Researcher: The target is a DUF6968 family protein from the Burkholderia cepacia complex.

Target sequence: MRKAPMNELRPISHNFSTLVASRNFEFFKDGVSSVILVEVGVPVQDVETIIDLDWRCPVRITDGKLIKVYCAIGVDSYQSLALAFRLVRNILEERAADRGGEIRFLESNSPENLYDC

Starting minibinder sequence: SAEAIVYKEPDGNMMLNIPFGLNIVHIPMEAPLPEQLRMLREFLEKQGVSEEDIRELEELVKELAEAGNDREALKEVVRKMIEHLRKAYRKLQ

This is the structural model for those sequences.
């Protein structure tokens, strides 16, 4: 039999090369603000899944000295990019909750202002 | 909407991503099955998915675990999950 085991899938890449969009968010707590830089990169079709080859949209988040790349995965470049913006919201909201503060952009904490414009 | 997928992270861990609308849950497949099911249920309840649909998707996660390393069985289960997630989403529109 020629069937490959599931554990032979190639690990996804977290490389970030070409910038598409960026935004400086503010994290505010106890009268102190800091910057969280979010960078969204060009989608790449290199995600081996159990079914087919999918797209990843890298998201690089710089938060002080910590830099981490995440990936949103979609069935095409359009979907991976759209899911990347949702991923940004989820990560920032989780970090704000964990740290006991709030995310702001242009002095507003409304989700519409933060993520939809 | 996105599709349910199984992929491998850079550290070698297998992941199940379950999308619903604009939201996603990331389920580590190495976690104990009860924990995987709890993560799924919490996510789907937050989305307003019916108890019937939640139970159907829970059974598919169990089938995925039972498939082990059988790639064709895994593909079949994932295809079923994709269809069921689409159906559940359409009900809520």
């Amino acid at each position: 039999m020629r069937k490959a085991p599931m554990n032979e899938l190639r690990p996804i890449s977290h490389n970030f090369s070409t910038l598409v969009a960026s935004r400086n968010f503010e994290f505010f707590k106890d009268g102190v603000s800091s910057v969280i830089l979010v960078e969204v990169g060009v989608p790449v079709q290199d995600v081996e899944t159990i079914i087919d080859l999918d797209w990843r949209c890298p998201v690089r988040i710089t938060d002080g000295k910590l830099i981490k790349v995440y990936c949103a995965i979609g069935v095409d470049s359009y979907q991976s990019l759209a899911l990347a913006f949702r991923l940004v919201r989820n990560i920032l909201e989780e970090r704000a909750a964990d740290r006991g503060g709030e995310i702001r952009f242009l002095e507003s904490n409304s989700p519409e202002n933060l993520y939809d414009c | 909407s996105a599709e349910a997928i199984v992929y491998k992270e850079p550290d070698g861990n297998m992941m199940l991503n379950i999308p619903f609308g604009l939201n996603i849950v990331h389920i580590p497949m190495e976690a104990p099955l009860p924990e995987q099911l709890r993560m799924l249920r919490e996510f789907l309840e937050k989305q307003g998915v019916s108890e019937e649909d939640i139970r159907e998707l829970e059974e598919l996660v169990k089938e995925l675990a039972e498939a082990g390393n059988d790639r064709e069985a895994l593909k079949e289960v994932v295809r079923k999950m994709i269809e069921h997630l689409r159906k559940a989403y359409r009900k809520l529109q």

Modeller: All structures and outcomes here are computed predictions, with nothing measured in a lab.

Researcher: Which binds more tightly, the starting binder or its Leu74 to Phe variant?

Modeller: The starting binder is predicted to, so it remains the parent. Its Leu74, in helix 3, rests against target Met6 and Ile50. With Phe, the binder cannot be placed reliably, perhaps because a rigid ring fits poorly there.

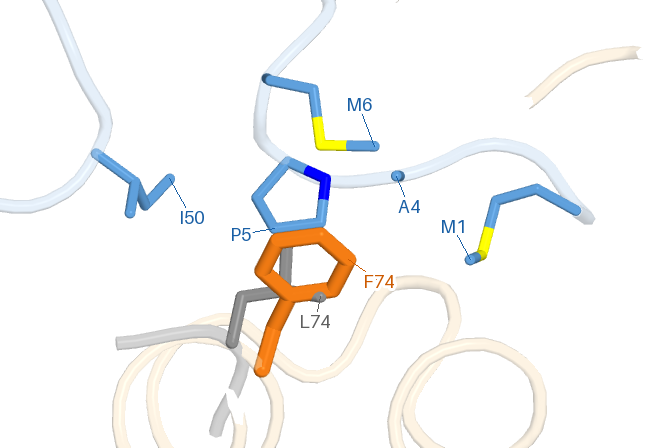
Binder Leu74 to Phe, with the old side chain gray, the new one orange, and target residues including Met6 and Ile50 blue. The close-ups each come from a single predicted structure, whose polar contacts are dashed; the discussion ignores those that don't recur across predictions.

Researcher: Will Lys8 to Ser, in strand 1, let the binder engage more strongly?

Modeller: No, less strongly, by prediction. Lys8 hydrogen-bonds to the backbone of target Asn7 and Leu9, lies against Leu9 and Pro11, and pairs backbones with Ile12. The variant has no dependable bound structure. Serine is probably too short to replace lysine's reach.

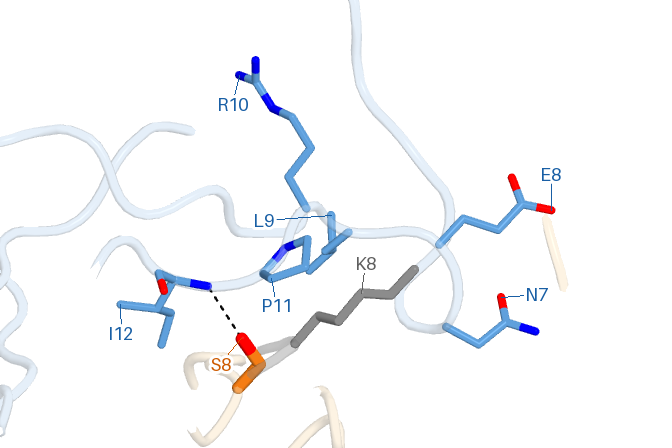
Binder Lys8 to Ser, beside target Asn7, Leu9, Pro11 and Ile12.

Researcher: Tighter or looser binding after Ile82 to Arg, in helix 3?

Modeller: Far tighter in the prediction, and this becomes the parent. Ile82 only grazes target Ile51, whereas Arg settles against it. Binder Ile5 also gains contact with target Gly74 and Val75, and binder Pro19 with target Leu83, though binder Ser1 loses its backbone hydrogen bond to target Gln79. The longer side chain may seat the binder better, and its charge may suit the target's nearby Asp52 and Asp54.

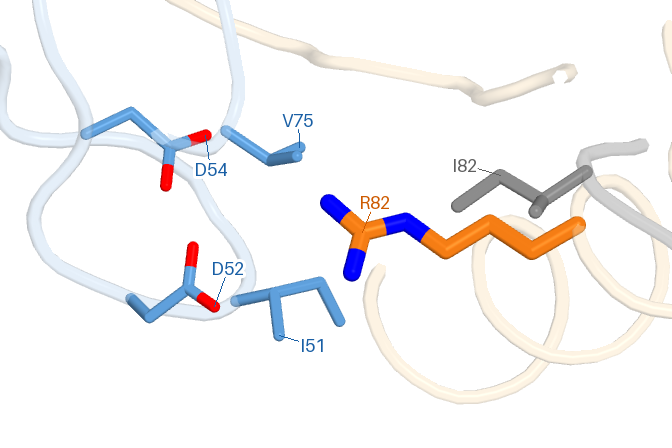
Binder Ile82 to Arg, with target Ile51, Asp52, Asp54 and Val75.

Researcher: Would you keep or drop Met14 to Ala, in strand 2?

Modeller: Either way; predicted binding doesn't shift, so the parent stays. Met14 touches target Met6 and Leu9, while Ala reaches only Met6. Binder Val6 gains contact with target Met6 and binder Lys8 loses its hydrogen bond to target Leu9, changes that may offset each other.

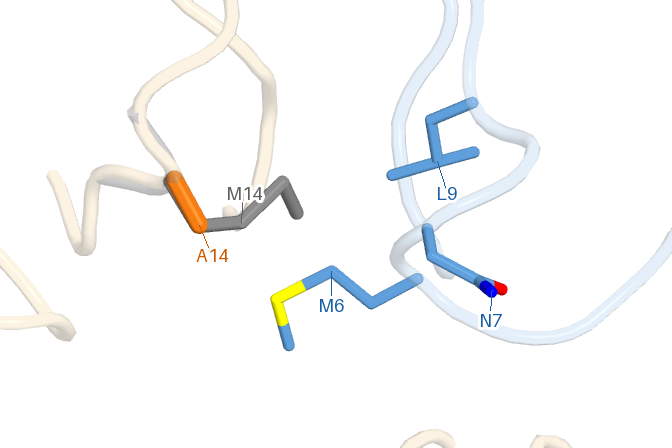
Binder Met14 to Ala, near target Met6, Asn7 and Leu9.

Researcher: Would the Arg82 to Lys variant bind less well than the parent?

Modeller: No, about as well, as modelled, and Arg stays. Lys only brushes target Ile51 and Val75, so a long, positive side chain may matter more than close packing against Ile51.

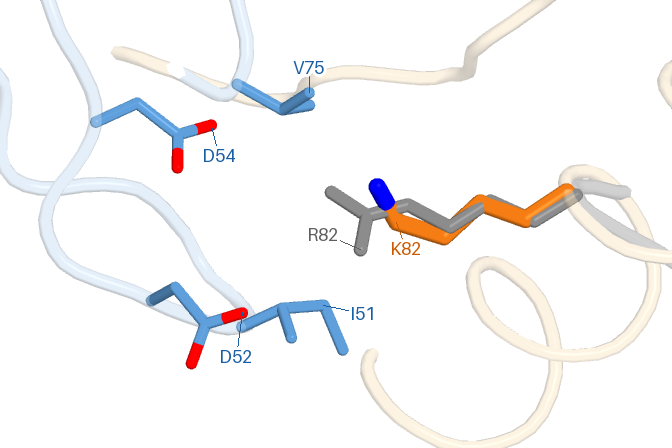
Binder Arg82 to Lys, with target Ile51, Asp52, Asp54 and Val75.

Researcher: Compare Lys8 to Glu with the parent: which binds more tightly?

Modeller: The parent, by a large predicted margin. The variant yields no trustworthy placement. Glutamate cannot donate the side-chain hydrogen bonds that lysine offers the backbone of target Asn7 and Leu9. Together with the serine result, this suggests the site needs both reach and a donor.

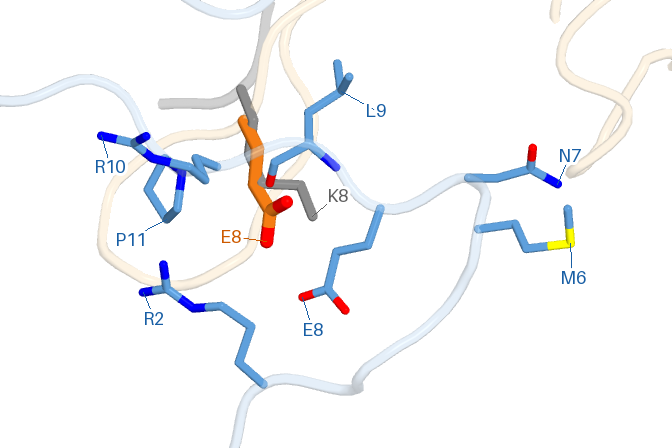
Binder Lys8 to Glu, beside target Asn7, Glu8, Leu9 and Pro11.

Researcher: Will Arg71 to Leu, in helix 3, strengthen binding?

Modeller: No, predicted strength is about the same, so Arg stays. In this parent it skims target Ala4, Leu9 and Ile50. Leu sits more firmly on Ile50, but binder Ile24 loses contact with target Leu83, possibly cancelling any benefit.

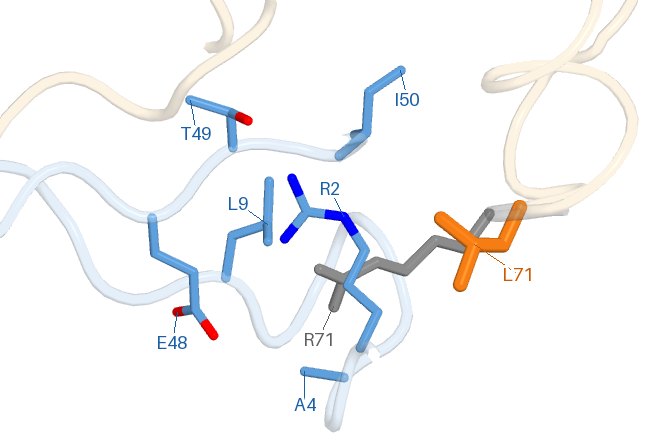
Binder Arg71 to Leu, near target Ala4, Leu9, Glu48 and Ile50.

Researcher: Tighter or looser after Glu3 to Asp, in strand 1?

Modeller: Neither, really, in the prediction, and Glu stays. Both acids lie against target Val75, so the extra length seems unnecessary.

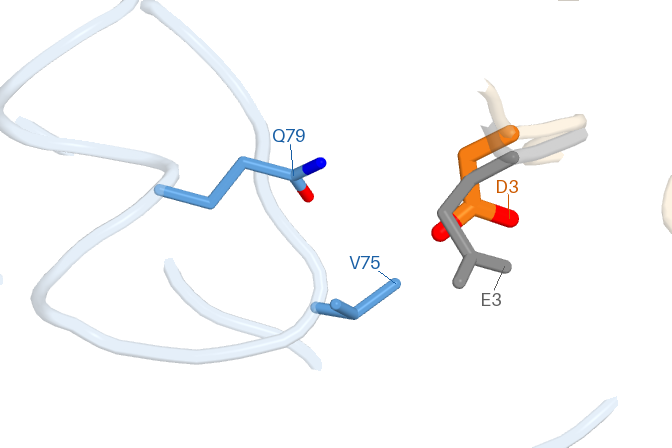
Binder Glu3 to Asp, with target Val75 and Gln79.

Researcher: Keep or drop Asn69 to Met, in a binder loop?

Modeller: Either would do; computed binding holds level, and the parent is unchanged. Asn touches target Pro5 and Met touches target Asn7 instead, apparently an even trade.

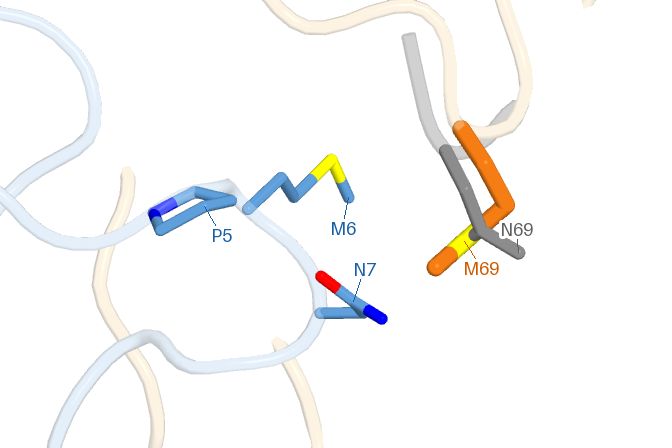
Binder Asn69 to Met, beside target Pro5, Met6 and Asn7.

Researcher: Would Asn69 to Asp bind less well?

Modeller: No, it is expected to bind about as well, and Asn stays. Asp makes only glancing contact with target Pro5 and Met6. With three different side chains faring alike, this position probably contributes little.

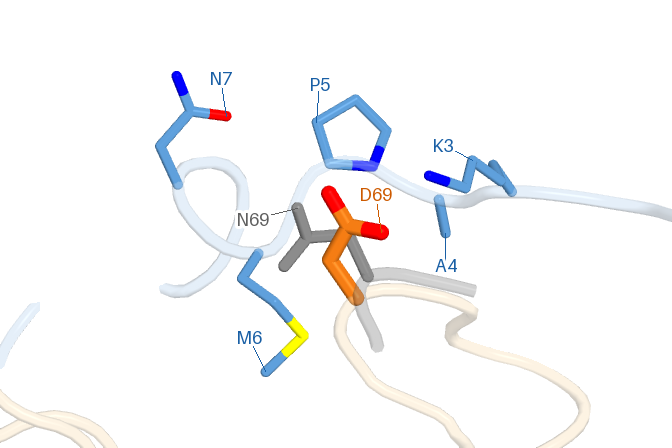
Binder Asn69 to Asp, with target residues Lys3 through Asn7.

Researcher: Which binds more tightly, the parent or Glu9 to Asp, in strand 1?

Modeller: Neither; the predictions look equivalent, so Glu stays. It only skirts target Pro11, Ile12 and His14, and the shorter Asp gives up just the faint His14 contact.

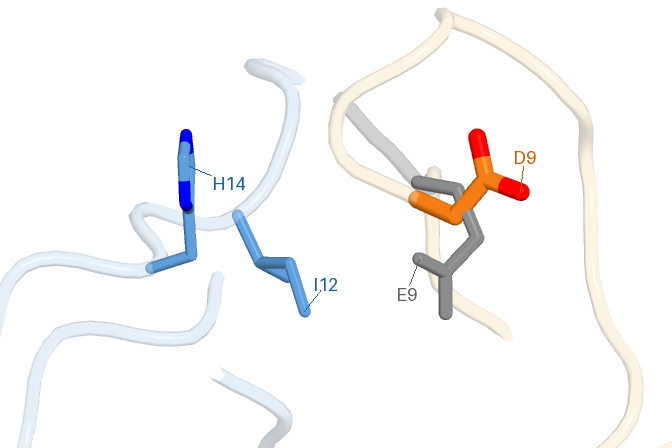
Binder Glu9 to Asp, near target Ile12 and His14.

Researcher: Will Pro19 to Ile, in strand 2, let the binder engage more strongly?

Modeller: Yes, more strongly by prediction, making this the parent. Both residues meet Leu83 on a target helix, and binder Ile24 loses its contact there, so the contacts don't explain the gain. Isoleucine may suit the strand better, since it favors extended backbones and restores the amide hydrogen that proline lacks.

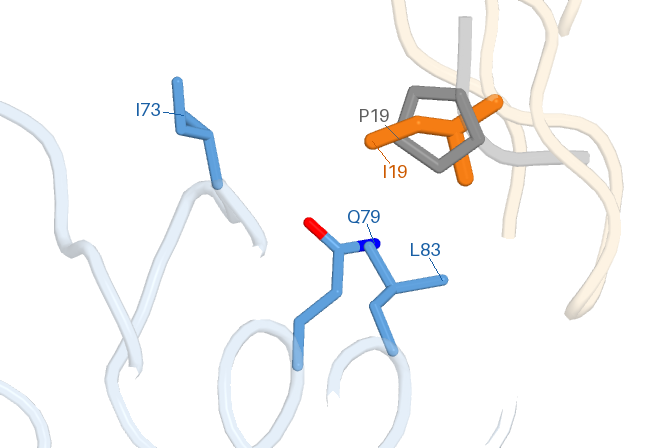
Binder Pro19 to Ile, with target Ile73, Gln79 and Leu83.

Researcher: Tighter or looser after Pro10 to Glu, in the loop following strand 1?

Modeller: Tighter, as modelled, and the mutation is carried forward. Pro touches target Ile12 and His14, while Glu keeps only His14. However, binder Glu9 now leans on Ile12 and hydrogen-bonds to His14, although binder Arg71 loses a salt bridge with target Glu48. Removing proline may free the loop to bring Glu9 closer.

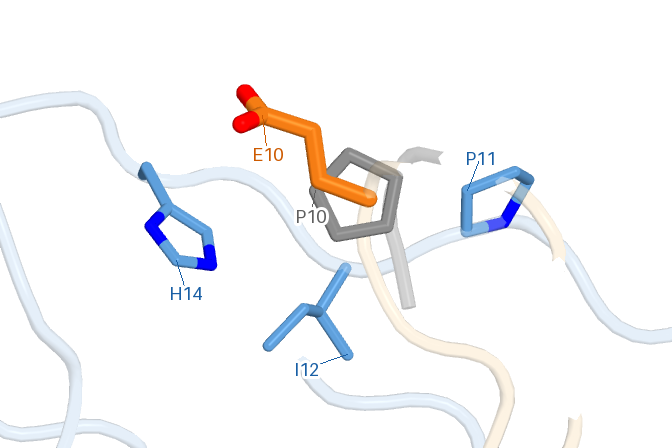
Binder Pro10 to Glu, beside target Pro11, Ile12 and His14.

Researcher: Would you keep Ile5 to His, in strand 1?

Modeller: Drop it; predicted binding suffers. Ile5 nestles against target Thr49, Ile73 and Gly74, whereas His retains only Ile73 and adds a hydrogen bond to target Asp54. Binder Tyr7 and Ile24 gain contacts with target Thr49 and Leu83, respectively, but binder Leu22 leaves target Ala82, and binder Arg71 loses its hydrogen bond to the Thr49 backbone. The new polar bond seems a poor substitute for hydrophobic fit.

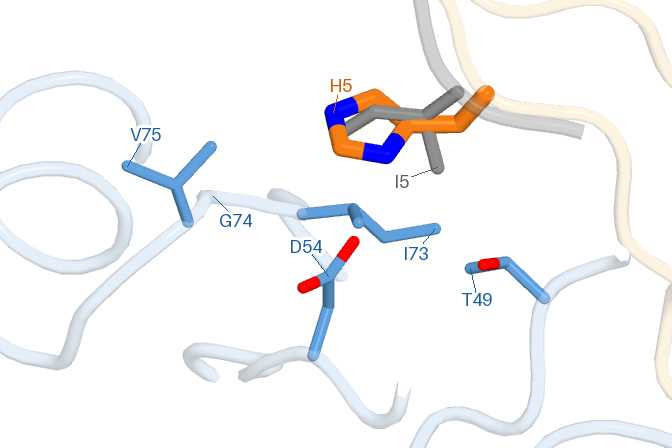
Binder Ile5 to His, among target Thr49, Asp54, Ile73 and Gly74.

Researcher: Would Val6 to Thr, on the same strand, bind less well?

Modeller: Yes, less well in the prediction, so Val stays. Both touch target Ile50 and pair with its backbone, and Thr even adds a hydrogen bond to that backbone. The contacts don't account for the loss; burying a hydroxyl may cost more than the bond repays.

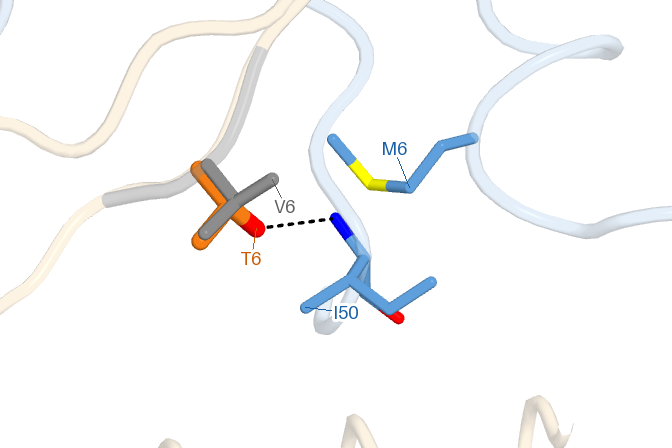
Binder Val6 to Thr, with target Met6 and Ile50.

Researcher: Compare Leu74 to Met with the parent: which binds more tightly?

Modeller: Neither, as computed, and Leu stays. Here Leu contacts target Ile50, and Met reaches target Met6 as well. A flexible chain seems to fit where the Phe ring does not.

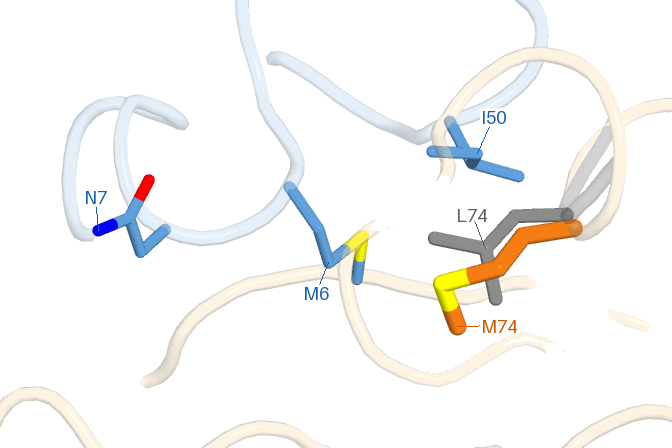
Binder Leu74 to Met, near target Met6, Asn7 and Ile50.

Researcher: Which design is best overall?

Modeller: The one combining Ile82 to Arg, Pro19 to Ile and Pro10 to Glu. It is predicted to bind far better than the start, with a confidently modelled interface.

Final sequence: SAEAIVYKEEDGNMMLNIIFGLNIVHIPMEAPLPEQLRMLREFLEKQGVSEEDIRELEELVKELAEAGNDREALKEVVRKMREHLRKAYRKLQ

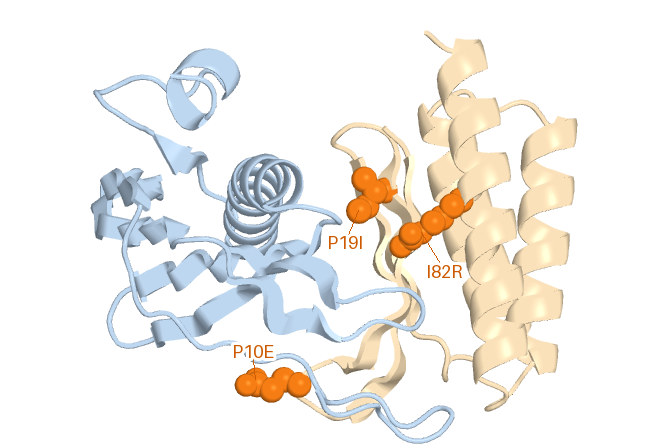
The final complex, with the target pale blue, the binder pale orange, and the changed binder side chains Glu10, Ile19 and Arg82 as orange spheres.

Researcher: What does this target want from a binder?

Modeller: The predictions favor a first strand that pairs backbones with target Ile50 and Ile12 through binder positions 6 and 8. They prefer hydrophobic, branched Ile5 and Val6 on that strand, and a long hydrogen-bond donor, Lys8, reaching the target backbone around Leu9.

On helix 3, they favor aliphatic packing around target Ile50 and Ile51, supplied by binder Leu or Met at 74, Val78 and the stem of Lys75, with a long, positive Arg or Lys at 82. They also favor binder Ile19 against target Leu83 and binder Glu10 beside target His14. Binder positions 3, 9, 14, 69 and 71 tolerate the mutations tried, though position 9 is tested only before it gains its hydrogen bond.

In the binder, they argue against polar replacements at 5 and 6, even ones that add hydrogen bonds, as well as a short or acidic residue at 8, Phe at 74, Ile at 82, and proline at 10 or 19.